# Refining a minibinder against a chaperone ATPase

The target is an ATPase with chaperone activity from Pseudomonadota.

Target sequence: MFVPMDGEDQQTEIPSSFLALYADARQRLREPLAVVRQRYELCEDLAQLLTGQALGLSQSGTVSDQEVLQRCLAGLRNADSGLSAAEAGWAVQRLAELLGWGWPEPGPQPD

Starting binder sequence: SEEELREELRMRLYALIAFLAVVMPIAIEEIVEKFDGGPGEKERLRRALMEIKREIITRLFEEVERALA

Modelled complex:
Amino acid sequence: MFVPMDGEDQQTEIPSSFLALYADARQRLREPLAVVRQRYELCEDLAQLLTGQALGLSQSGTVSDQEVLQRCLAGLRNADSGLSAAEAGWAVQRLAELLGWGWPEPGPQPD
Amino acid sequence: SEEELREELRMRLYALIAFLAVVMPIAIEEIVEKFDGGPGEKERLRRALMEIKREIITRLFEEVERALA
């Protein structure tokens, strides 16, 4: 039997929220899976790196958790970050998840 | 494989550079806020520091690409 086992989801450790960034209207990836995985790992690493800085800013008492996340988003949406606007949004949402902070999914963002 | 390891290193270095792209503006705003000058002088300083940051970040991406090409 050549039919893949239900283990196909095991090869895609990439969250569905990240896969959606690279999916077209028919749910097909616009880039090879290996490329999408590399982008996911980049954005996940970035979110993890940002946790220390974000906590430091929040604990200083000078800015709210929401303002910290907004500043991170603004920095990543800068053209020199190497991320798309969609990837920046995903990374900040992931950062908020890692910190246990509320971060409502934003509406349409300018690219 | 060596190629797979090279690509993994590239992505981790890109994540570090993107991290700098976030933290440098935060530090720049702190510097500008503490600068003893009027609003026009502060805006000029901010613009200059942001341009320096852009140049550093751009150069870092270029160096990683050249080193790992």

None of these binders has been made or tested; all structures and binding outcomes are computed predictions.

## 1. M to R at position 11 and F to Y at position 19

Both changes lie in the binder's first helix, where M11 rests against target Q38 and F19 against target L49, L50 and Q53. The modelled interface after these changes is plausibly far more stable.

Binder R11 meets target E41 and L42 and forms salt bridges with E41 and D45, while binder R12 loses its bridge to D45. Y19 keeps target L49 and L50 but not Q53. Matching positive charge to an acidic patch may help, though this candidate cannot separate the changes. It becomes the baseline.

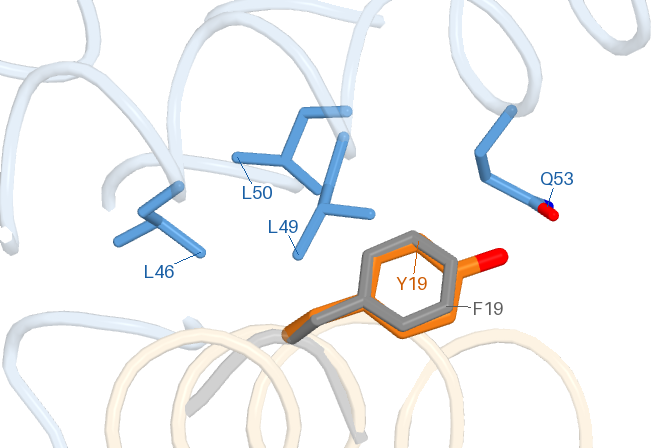
F to Y at position 19, with the old side chain gray, the new one orange, and target L46, L49, L50 and Q53 blue. Dashes in these pictures mark polar contacts in a single prediction; only those that persist from model to model count as bonds in the text.

## 2. A to R at position 21

Binder A21, in the first helix, sits against target S81. With arginine in place, predicted binding falls sharply.

The candidate has no reliable pose, so its contacts are unknown. Arginine may be too bulky so near the target's loop. The baseline keeps A21.

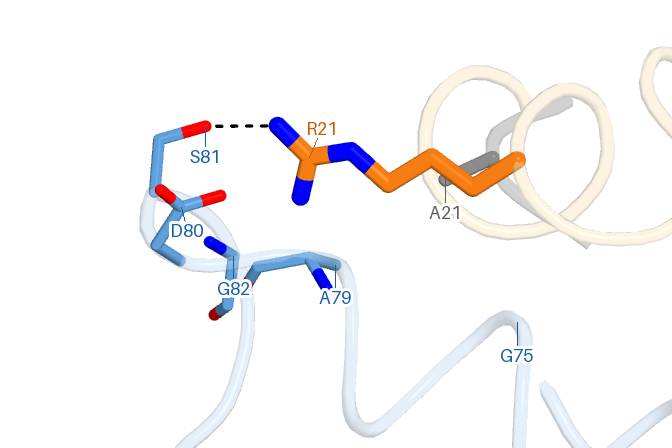
A to R at position 21, with target G75, D80 and S81.

## 3. I to P at position 26

In the baseline, I26 in the binder's first helix touches target L57 and R71. On this change, predicted binding goes down steeply.

No dependable binding arrangement emerges. Proline lacks the backbone hydrogen that helices use for hydrogen bonding, so it probably distorts the helix while also removing hydrophobic contact. I26 stays.

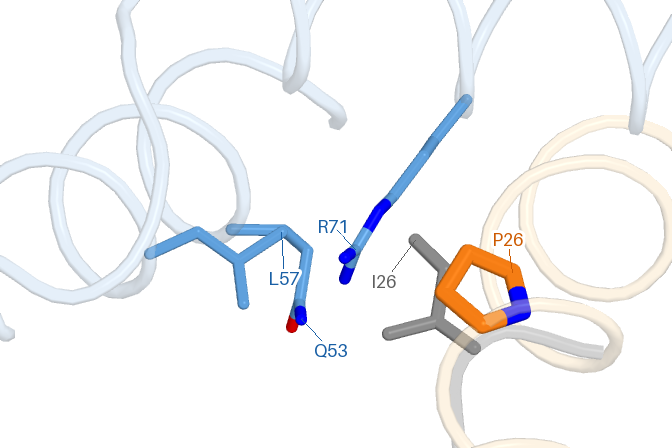
I to P at position 26, overlaid on the baseline's pose, with target Q53, L57 and R71.

## 4. K to M at position 53

K53, in the binder's second helix, forms a salt bridge with target D80. The computed verdict on methionine is strongly destabilizing for binding.

The binder's placement becomes uncertain. Methionine is nearly as long as lysine but uncharged, which suggests that the charge pairing matters. The baseline retains K53.

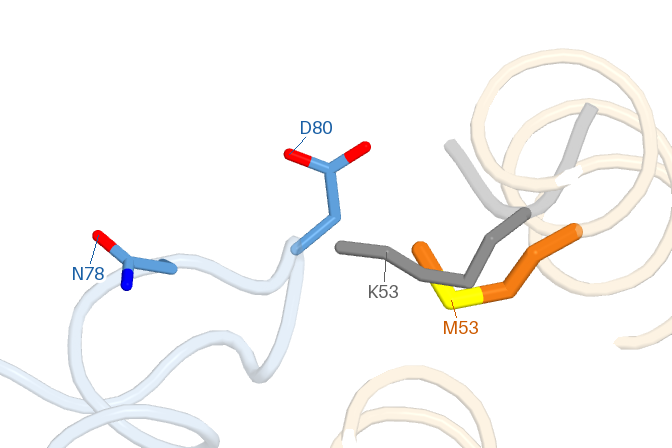
K to M at position 53, with target N78 and D80.

## 5. F to M at position 61

Binder F61, also in the second helix, lies against target loop residues S81 and G82. The modelled interface after this change is plausibly much less stable.

M61 touches only target S81. A thin, flexible chain may cover this loop less well than a broad ring. The change is dropped.

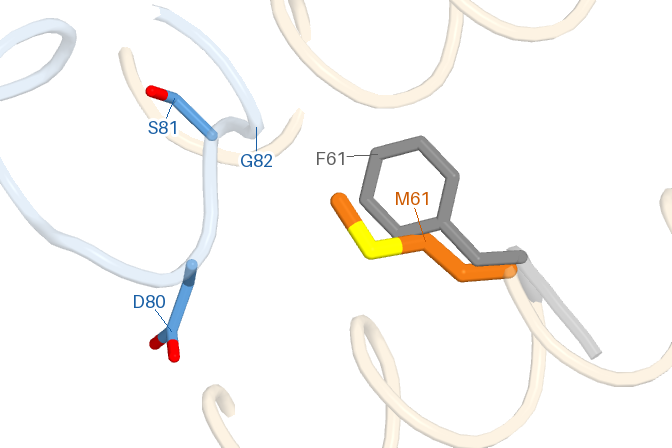
F to M at position 61, with target D80, S81 and G82.

## 6. R to Y at position 11

Binder R11 contacts target E41 and L42 and pairs its charge with E41 and D45. With tyrosine in place, predicted binding falls a long way.

The pose is too uncertain to read, but neutral tyrosine cannot form those salt bridges, a likely cause of the loss. R11 stays.

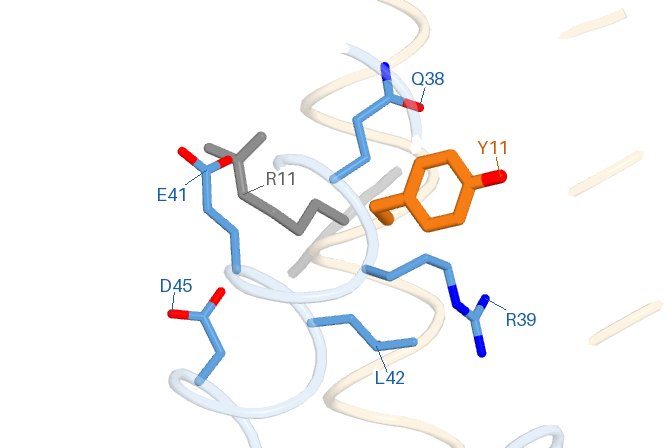
R to Y at position 11, with target Q38, E41, L42 and D45.

## 7. F to R at position 61

Binder F61 still rests on target S81 and G82. On the change to arginine, predicted binding goes up.

R61 donates a hydrogen bond to the backbone of target D80. Binder A21 also gains contact with target D80, and binder V22 with target G75. Loops often expose backbone oxygens, and arginine may succeed by bonding to one, which neither phenylalanine's nor methionine's side chain can do. This candidate becomes the baseline.

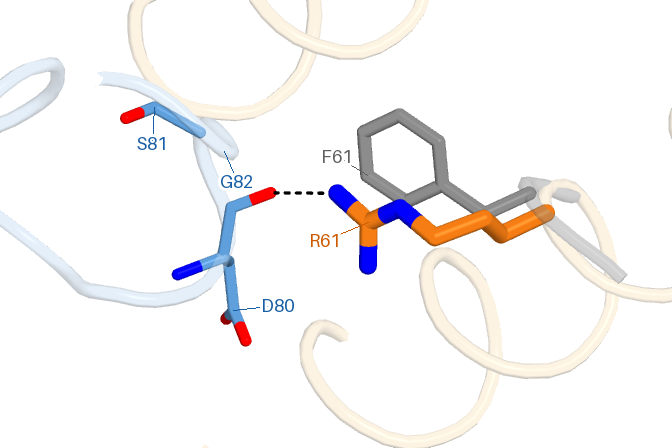
F to R at position 61, with target D80, S81 and G82.

## 8. Y to F at position 19

Binder Y19 lies against target L49 and L50. The computed verdict on restoring phenylalanine is roughly neutral for binding.

F19 keeps those leucines and adds target Q53. The hydroxyl seems dispensable, which points to R11 as the main source of the first candidate's gain. The baseline keeps Y19.

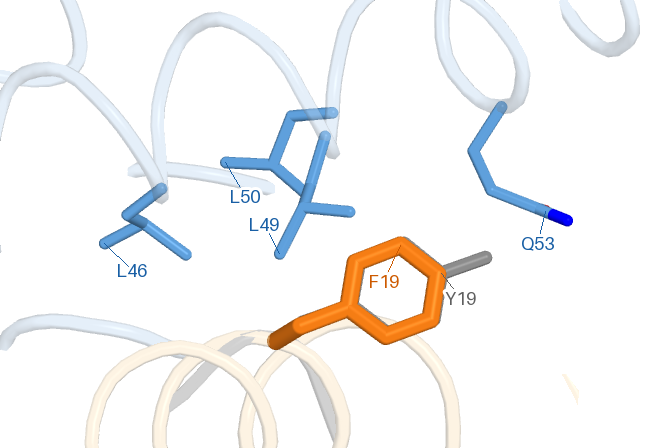
Y to F at position 19, with target L46, L49, L50 and Q53.

## 9. R to V at position 61

Binder R61 hydrogen-bonds to the backbone of target D80. The modelled interface after the change to valine is plausibly far less stable.

V61 makes no lasting contact with the target. Short and nonpolar, it apparently offers neither arginine's hydrogen bond nor phenylalanine's coverage. R61 stays.

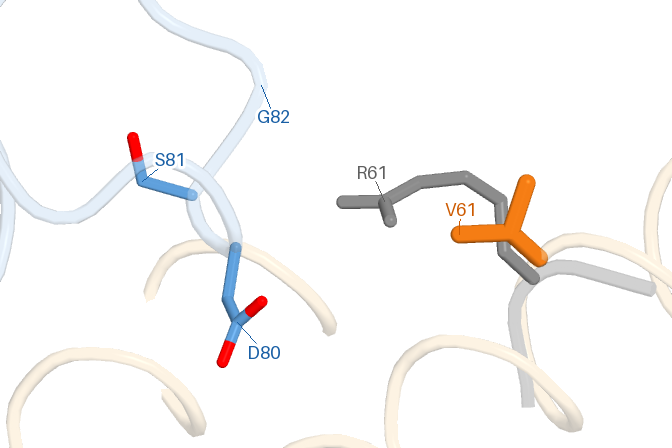
R to V at position 61, with target D80, S81 and G82.

## 10. R to E at position 54

R54, in the binder's second helix, leans on target D80. With glutamate in place, predicted binding falls.

E54 only grazes target D80. Repulsion between like charges is a reasonable explanation, even though the arginine makes no salt bridge here. The baseline keeps R54.

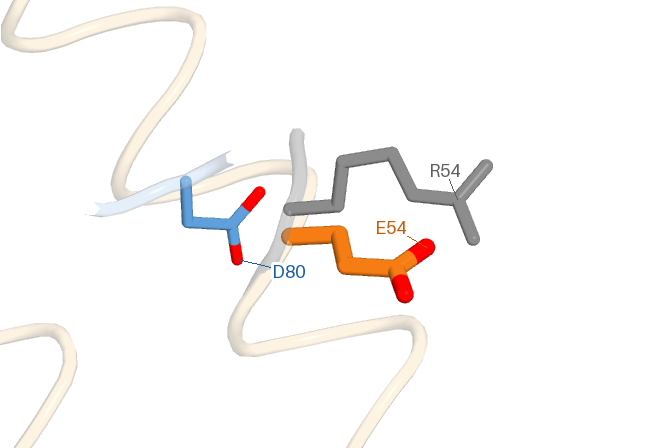
R to E at position 54, with target D80.

## 11. A to G at position 18 and Y to F at position 19

In the binder's first helix, A18 touches target L46 and S81, and Y19 touches target L49 and L50. On making both changes, predicted binding goes down.

G18 scarcely reaches its former partners, F19 keeps the leucines, and binder L16 gains contact with target L49. Because phenylalanine alone is about neutral in candidate 8, glycine is the likelier cause: it removes a methyl group and tends to loosen helices. Neither change is kept.

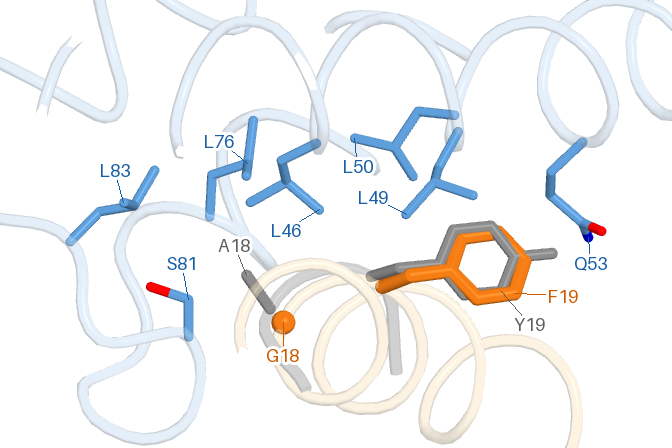
A to G at position 18 and Y to F at position 19, with target L46, L49, L50 and S81.

## 12. A to V at position 18

Binder A18 nestles against target L46 and S81. The computed verdict on valine is strongly destabilizing for binding.

V18 touches the same residues, but binder A21 loses target S81. The branched side chain may wedge the surfaces apart. Together with the glycine result, this suggests an alanine-sized space. A18 stays.

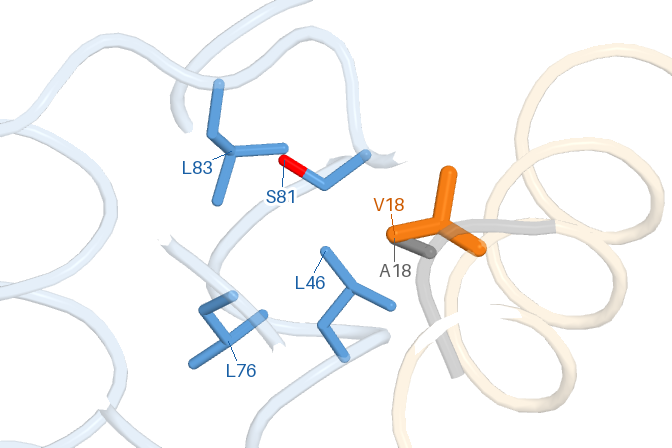
A to V at position 18, with target L46, L76, S81 and L83.

## 13. L to R at position 16

L16, in the binder's first helix, only brushes target L49. The modelled interface after this change is plausibly about as stable as before.

R16 settles against target L49, and binder R61 adds a hydrogen bond to the backbone of target S81. These extra contacts bring no clear benefit, so they do not explain the outcome. The baseline keeps L16.

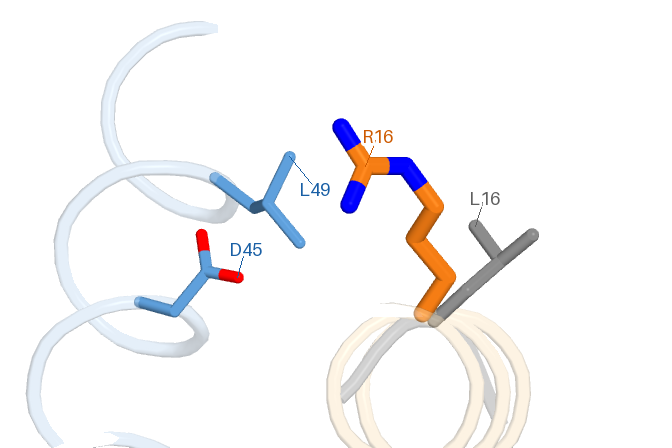
L to R at position 16, with target D45 and L49.

## 14. A to S at position 21

Binder A21 now touches target D80 and S81. With serine in place, predicted binding stays about level.

S21 keeps these contacts and hydrogen-bonds to the backbone of each residue. The cost of removing water from its hydroxyl may offset the new bonds. Unlike arginine, serine seems small enough to fit. A21 is retained.

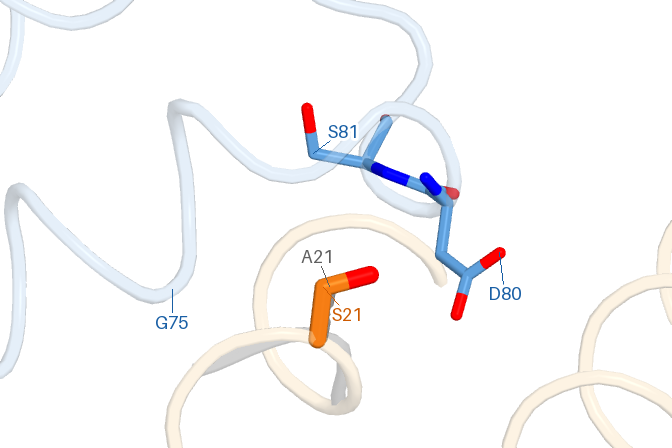
A to S at position 21, with target G75, D80 and S81.

## 15. I to M at position 17

I17, in the binder's first helix, hardly reaches target D80. On this change, predicted binding essentially stays put.

M17 has no persistent target contact, so the position probably contributes little with either side chain. The baseline is unchanged.

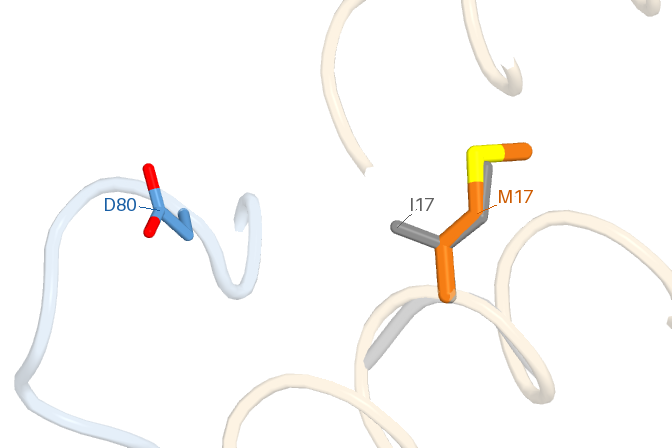
I to M at position 17, with target D80.

## 16. Y to M at position 19

Binder Y19 covers target L49 and L50. The computed verdict on methionine is about neutral for binding.

M19 touches those leucines and target Q53, while binder L16 gains contact with target L49. Tyrosine, phenylalanine and methionine fare alike, suggesting that hydrophobic bulk suffices without a ring. Y19 stays.

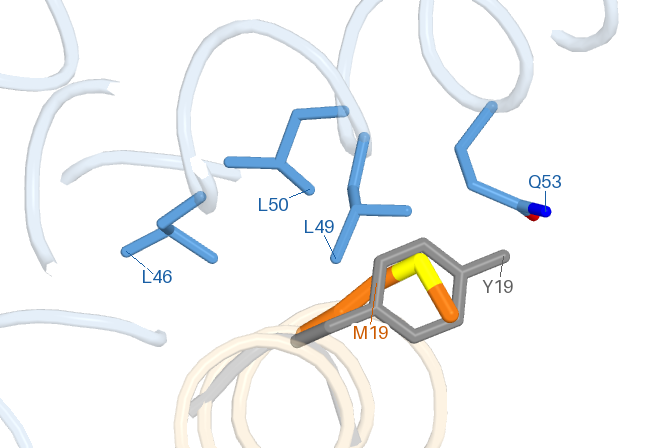
Y to M at position 19, with target L46, L49, L50 and Q53.

## 17. P to F at position 25

P25, in the binder's first helix, makes no consistent contact with the target. The modelled interface after the change to phenylalanine is plausibly more stable.

F25 lies across target A74, G75 and N78. Binder I26 gains target C72, and binder R61 bonds to the backbone of target S81. Meanwhile, binder A21, V22 and I57 lose target S81, C72 and D80, respectively.

The target's small alanine and glycine probably leave room for a ring to lie close. Removing proline may also steady the binder's helix, and this candidate cannot distinguish the two effects. It becomes the baseline.

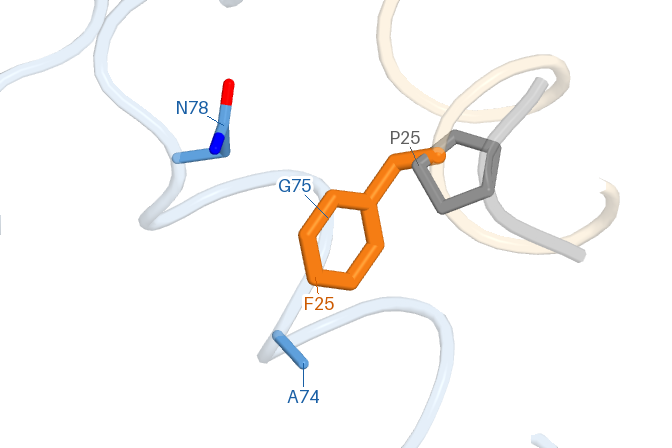
P to F at position 25, with target A74, G75 and N78.

## What the predictions favor

Candidate 17 is the best design overall and is predicted to bind far better than the start. It carries M to R at position 11, F to Y at position 19, P to F at position 25 and F to R at position 61.

Final binder sequence: SEEELREELRRRLYALIAYLAVVMFIAIEEIVEKFDGGPGEKERLRRALMEIKREIITRLREEVERALA

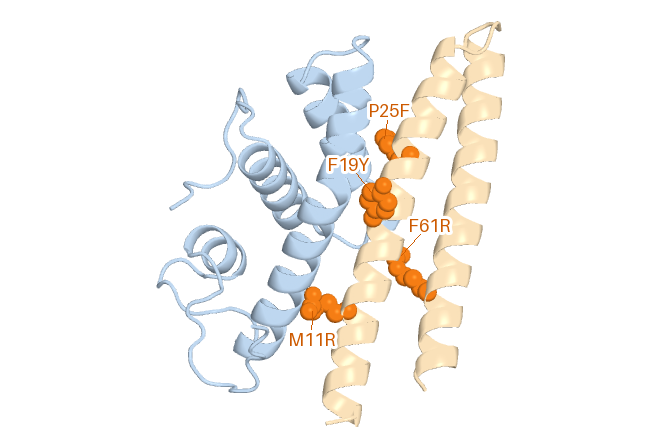
The whole final complex, with the target pale blue, the binder pale orange and side chains that differ from the start as orange spheres.

The predictions favor positive charge opposite the target's acidic residues. Binder R11 pairs with target E41 and D45, and binder R12 also bridges to D45 in the final model. At the target's D80 loop, binder K53 supplies a salt bridge and a hydrogen bond to target N78, R54 adds nearby positive charge, and R61 reaches the loop's backbone.

Along the first helix, the predictions favor hydrophobic side chains sized to their sites. Binder position 18 suits alanine against target L46, and position 21 suits alanine or serine. Position 19 accepts tyrosine, phenylalanine or methionine over target L49 and L50. Binder V22, F25 and I26 extend the interface across the target's stretch from R71 to N78, although V22 is never varied. Binder positions 16 and 17 tolerate the changes tried.

The changes to avoid, by these predictions, are removing or reversing positive charge at binder positions 11, 53 and 54, shrinking or enlarging position 18, placing arginine at 21 or proline at 26, and using methionine or valine at 61.